A nanobody against a bacterial phosphoesterase

The surface our nanobody covers on this bacterial phosphoesterase combines an exposed strand edge, neighbouring loops and a helix bearing both oily and polar side chains.

Here is the target: MKRIGLLSDTHSYWDDRYALHFKDCDEIWHAGDVGDMSIIRRLLEVAPTVRAVAGNIDHGEVRRKCPEMMAFEVEGVRVLMTHIGGYPGKYSTGIKQLLRENGTRLMISGHSHILRVKYDHELELLHINPGAAGVHGWQQVRTLVRFTLDHGAPRDLEVIELSKNYTQR

And the starting binder: EVQLVESGGGLVQPGGSLTLSCAASGSTSSITLMAWYRQAPGKKRELVAGITKEGRTLYMDSVKGRFTISRDNAKNSVYLQMNSLRAEDTAVYYCAAYTRSRKDRTYWGQGTLVTVSS

The two are predicted to dock like this:
Amino acid sequence: MKRIGLLSDTHSYWDDRYALHFKDCDEIWHAGDVGDMSIIRRLLEVAPTVRAVAGNIDHGEVRRKCPEMMAFEVEGVRVLMTHIGGYPGKYSTGIKQLLRENGTRLMISGHSHILRVKYDHELELLHINPGAAGVHGWQQVRTLVRFTLDHGAPRDLEVIELSKNYTQR
Amino acid sequence: EVQLVESGGGLVQPGGSLTLSCAASGSTSSITLMAWYRQAPGKKRELVAGITKEGRTLYMDSVKGRFTISRDNAKNSVYLQMNSLRAEDTAVYYCAAYTRSRKDRTYWGQGTLVTVSS
């Protein structure tokens, strides 16, 4: 099995609680709007594998090193991750067919800064948007997500809310 | 109907390069995304790279940084530049075109073989 830490929309903001909550993860996935490559470098100090896509605000080194969309397989689960991909019932152009033809079982997106977990019964896949981990934007709640991939299925999904009252110093 | 013709496969040494081409013909105005898949003997078919009509690109993790997908809208063609080829890239490569009409359709080419071997 593989333990996965999932976050999105850091916008160059590092929070030590990312490391705290992801310290036992095998992989960390970043669904875009990273901001600064230092975020990825610090996540690599926490877990041996980091997968990241570029979001709409990402430029420079982040844009060069992180693809806009990424497909991969972990523990028999085919994954598609893209920052702006839509969601069940309203996928972006071409994404629905891509999910179907790849046999995708887990779709990860970000962008909206709103936590969403929804099963797509037509495509038989789980969609996760982990919400925003950073402080930029109008969202009232910052979140991280953890889950396990095991024998072809995601399980043990946990939402971690990051209190606004936390002081890192 | 959409017809797809792949070309550019062949035998190449490890570390070498190839460019695959896929030309679409027929009712091409409805194509929203074109992609390359590959299938090695005894393995499941897997997505390699894709490009939307708007130019958004997707890559399989193991090929990012080595493969580049591009397209020529005037020719209704997509290209896959494959650099730093490895033995595990050996497969039949299939072009796919996704169309949007009254009912979504996927069209497939017949495939082109890429062999990476010394």

Numbering is sequential along each chain, without an antibody scheme. Nothing here is measured: the structures are predicted, and each outcome comes from comparing computed interfaces. Every round edits the best design so far, which we call the template.

1. We begin with R to D at position 56 and D to Y at position 104, and get a large predicted loss. In the template, binder R56 in CDR2 forms a salt bridge with target E68, rests against M69, and hydrogen-bonds to T82 and the I84 backbone. Binder D104 in CDR3 touches target Q97. The variant cannot be placed reliably; an acid beside E68 may be repelled, though either edit could contribute.

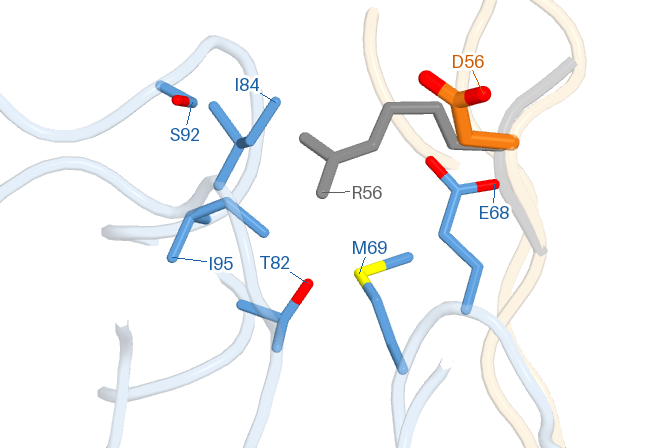
R to D at position 56, overlaid on the template's pose, with the old side chain gray, the new one orange and target residues, including E68, T82 and I84, blue. Dashes in these pictures mark polar contacts in a single prediction; the text counts only contacts that most of the models share.

2. With R to V at position 56 and T to S at position 57, computed binding goes down sharply. No dependable pose emerges. Binder T57 only grazes target E68 and M69, so suspicion falls on valine, which cannot supply arginine's side-chain hydrogen bonds.

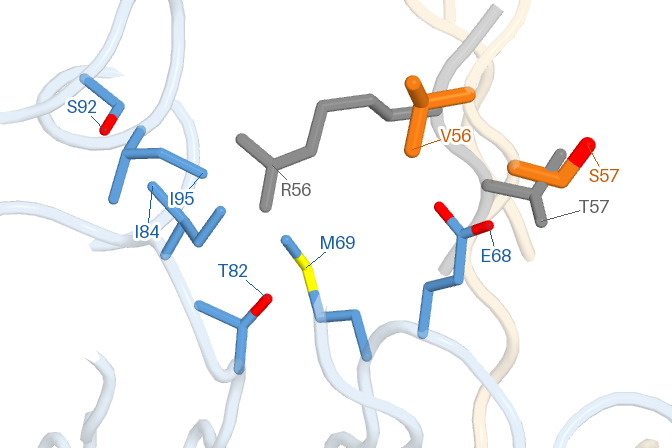
R to V at position 56 and T to S at position 57, near target E68 and M69.

3. Pairing R to S at position 56 with T to V at position 106 is predicted to be strongly deleterious. Binder T106 in CDR3 hydrogen-bonds to target E101, and valine keeps its shape without the hydroxyl. Removing polar groups at both sites may explain why the pose becomes uncertain.

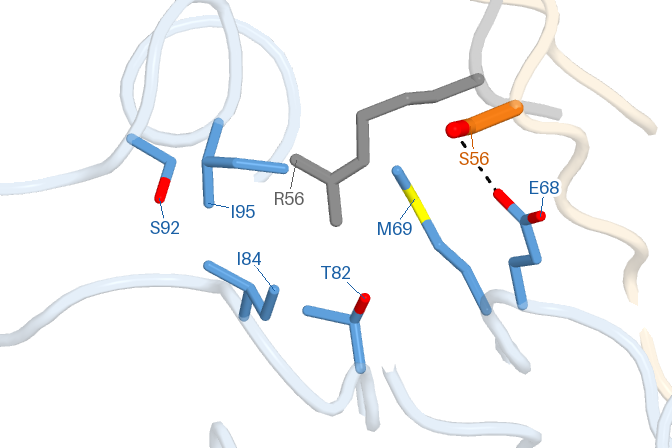
R to S at position 56, with target E68, T82 and I84.

4. Next, L to N at position 33 and Y to R at position 59 make predicted binding much weaker. Binder L33 in CDR1 lies against target G94 and L98, while binder Y59 in CDR2 bonds to target A71 backbone to backbone. We have no trustworthy new pose, but polar asparagine plausibly suits leucine's oily site poorly.

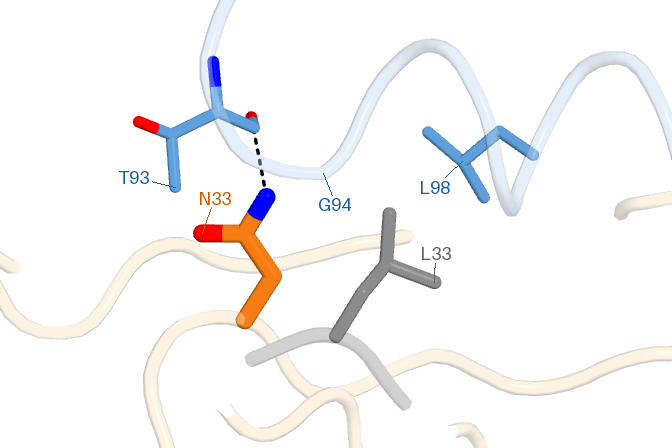
L to N at position 33, beside target T93, G94 and L98.

5. L to Y at position 33 and T to I at position 99 bring a large predicted loss. The binder's placement is unresolved. Its T99, in CDR3, bonds to target Q97 through backbone, which isoleucine also has, so tyrosine crowding target G94 and L98 seems the likelier cause.

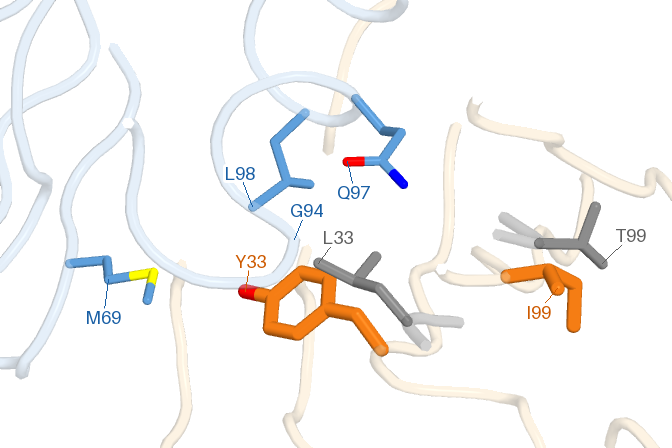
L to Y at position 33 and T to I at position 99, with target G94, Q97 and L98.

6. Now take L to I at position 33 with R to S at position 56: computed binding goes down. Isoleucine keeps the contacts with target G94 and L98. Serine hydrogen-bonds to target E68 but gives up the salt bridge and the contacts with M69, T82 and I84, suggesting that reach matters. Elsewhere, binder W108 meets target E101, and binder D104 leaves target Q97.

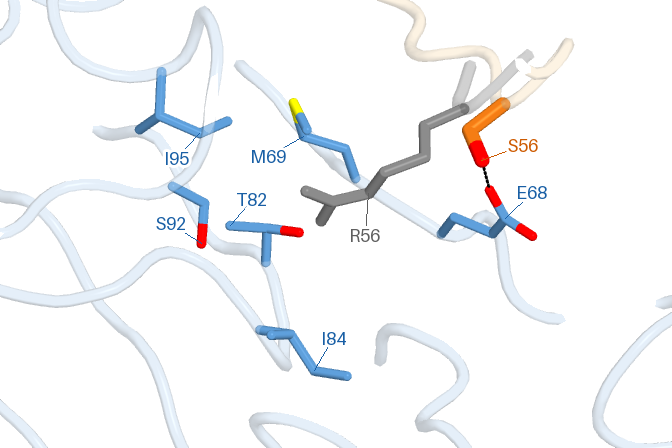
R to S at position 56, among target E68, M69, T82 and I84.

7. R to P at position 100 plus T to A at position 106 is predicted to be deleterious. Binder R100 in CDR3 has no steady partner, and proline only brushes target Q97. Alanine loses the hydrogen bond to target E101, a plausible cost, while binder D104 and R105 release target Q97. A new salt bridge from D104 to the target's own R100, and binder W108 touching E101, apparently do not compensate.

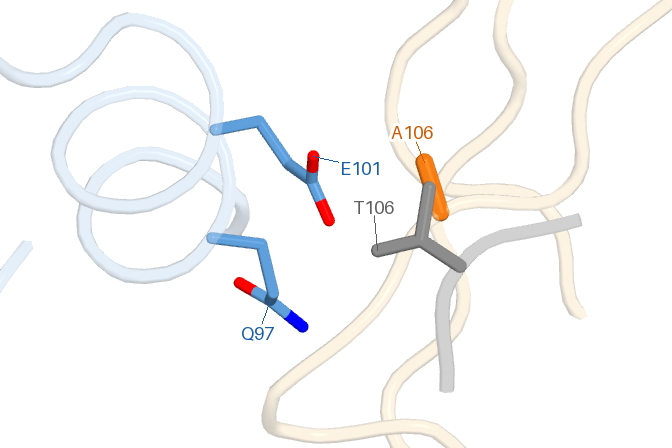
T to A at position 106, beside target Q97 and E101.

8. After L to H at position 33 and R to F at position 56, predicted binding is far weaker. There is no reliable pose to inspect. Histidine brings polarity toward target L98, and phenylalanine cannot hydrogen-bond to target T82 or I84, so both may be mismatched.

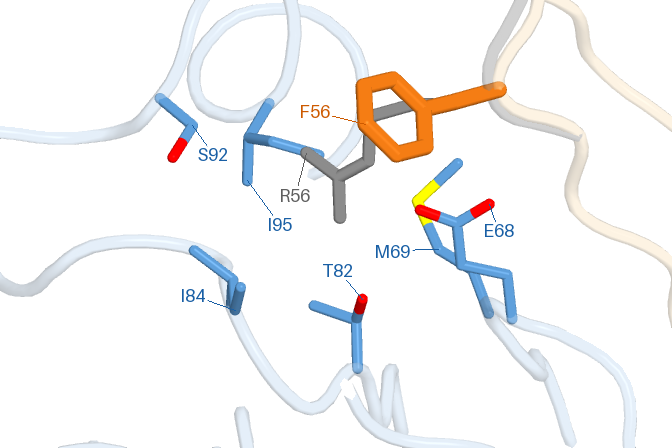
R to F at position 56, overlaid on the template's pose near target E68, T82 and I84.

9. E to D at position 54 and T to F at position 106 send computed binding steeply down. Binder E54 in CDR2 only skims target T93. The variant's placement is uncertain, but a bulky ring replacing the hydroxyl that bonds to target E101 looks the more disruptive edit.

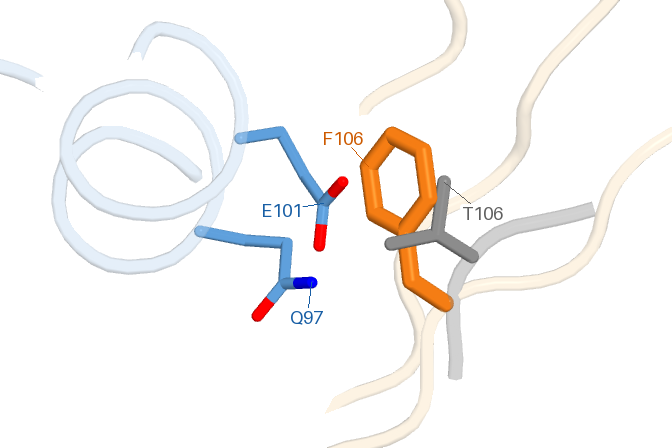
T to F at position 106, with target Q97 and E101.

10. We try R to L at position 56 and D to T at position 104, and the predicted loss is large. Again no pose is convincing. Leucine cannot reproduce arginine's polar bonds to target E68, T82 and I84; any effect of threonine near target Q97 cannot be separated out.

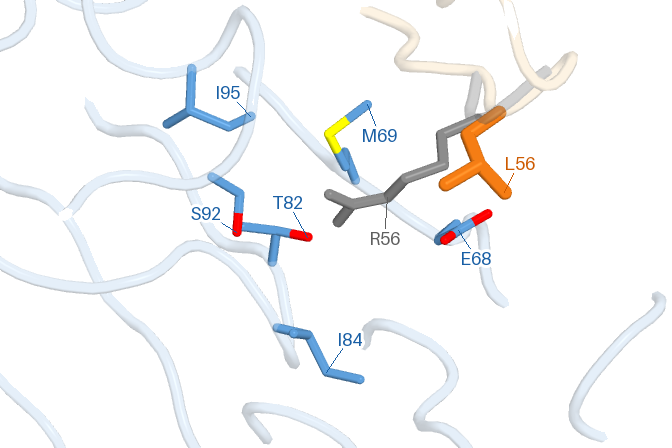
R to L at position 56, overlaid on the template's pose beside target E68, T82 and I84.

11. T to Q at position 32 and L to A at position 58 give a predicted gain. In CDR1, glutamine touches target T93 as threonine does. In CDR2, alanine keeps target M69 but drops leucine's contacts with L80 and L98. The smaller side chain may let the strands settle together, since binder T57 and Y59 now form backbone bonds with M69, but neither edit is tested alone. Both enter the template.

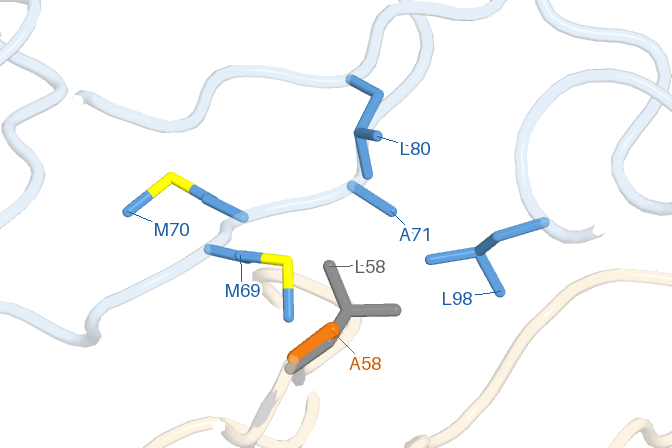
L to A at position 58, with target M69, L80 and L98.

12. On this template, L to I at position 33 and T to S at position 106 weaken predicted binding. Isoleucine retains target G94 but loses L98; serine keeps the hydrogen bond to target E101 without threonine's packing. Looser packing may be the cost, even though binder R56 regains a salt bridge to target E68 that this template lacks.

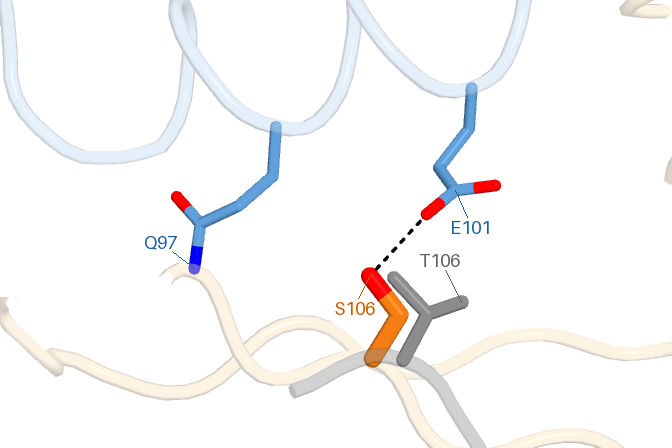
T to S at position 106, near target Q97 and E101.

13. L to S at position 33 with R to Y at position 56 is predicted to be highly deleterious. The complex has no well-defined arrangement. Serine is probably too small and polar to cover target G94 and L98, and a rigid tyrosine may miss arginine's partners, target T82 and I84.

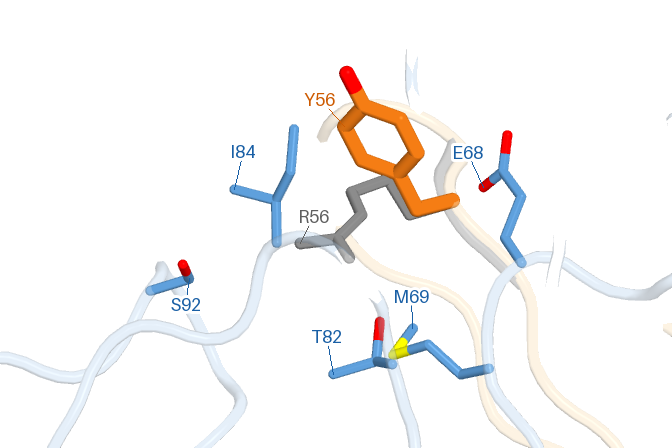
R to Y at position 56, overlaid on the template's pose with target M69, T82 and I84.

14. For T to Y at position 57 and Y to F at position 59, computed binding goes far down. Yet the backbone bonds to target M69 and A71 persist, and binder Y57 adds contact with target P67 and a backbone bond to E68. The contacts do not explain this result.

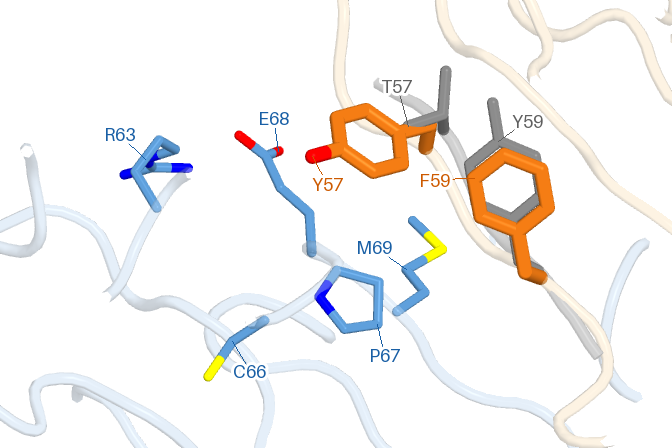
T to Y at position 57 and Y to F at position 59, near target P67, E68 and M69.

15. Y to M at position 59 and R to P at position 102 produce a large predicted gain. Methionine keeps the backbone bonds to target M69 and A71, and CDR3 position 102 has no lasting contact before or after, so the contacts offer no explanation. Perhaps methionine fits more easily, or proline stiffens the loop. We carry both forward.

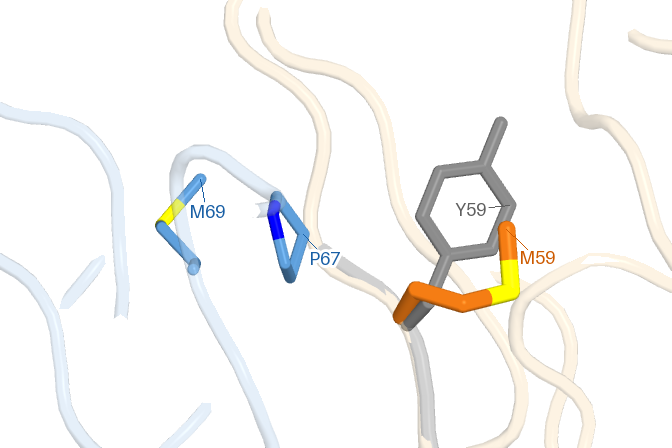
Y to M at position 59, beside target P67 and M69.

16. With T to E at position 52 and R to T at position 56, predicted binding is much weaker. No credible pose results. Binder T52 in CDR2 lightly touches target M69 and T93. Glutamate there adds negative charge to a loop facing target E68, while threonine is probably too short to replace arginine.

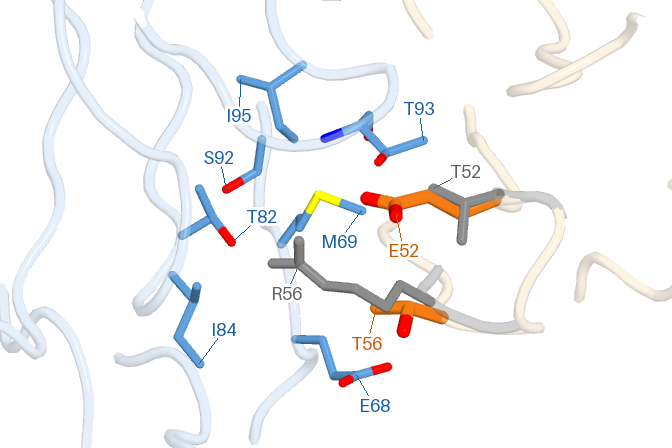
T to E at position 52 and R to T at position 56, overlaid on the template's pose near target E68, M69 and T93.

The best design comes from round 15. It carries Q32, A58, M59 and P102, with a confidently modelled interface and far stronger predicted binding than the start.

Its sequence: EVQLVESGGGLVQPGGSLTLSCAASGSTSSIQLMAWYRQAPGKKRELVAGITKEGRTAMMDSVKGRFTISRDNAKNSVYLQMNSLRAEDTAVYYCAAYTRSPKDRTYWGQGTLVTVSS

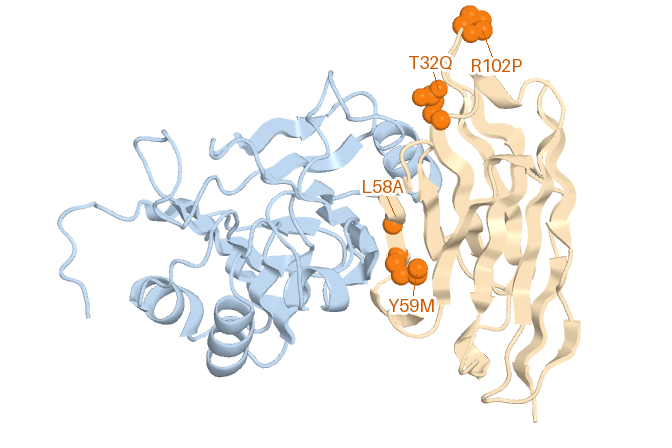
The whole final complex, target pale blue and binder pale orange, with side chains that differ from the start as orange spheres.

So what does this target want? Along its strand edge, the predictions favor backbone pairing from binder positions 57, 59 and 61 to target M69 and A71, with acidic binder D61 meeting target R51. They favor small A58 together with Q32, and flexible M59 together with P102, though we know these only as pairs. They also favor a long hydrogen-bond donor, arginine, at binder position 56, reaching target T82 and I84. Every variant replacing it fares worse, although each carries another edit.

Around the target helix, the predictions favor oily binder L33 against G94 and L98, and binder T106 offering E101 both a hydroxyl and packing, alongside a salt bridge from framework R45. They argue against polar or aromatic residues at binder position 33, trimming or enlarging T106, and combining Y57 with F59, however attractive the extra contacts look.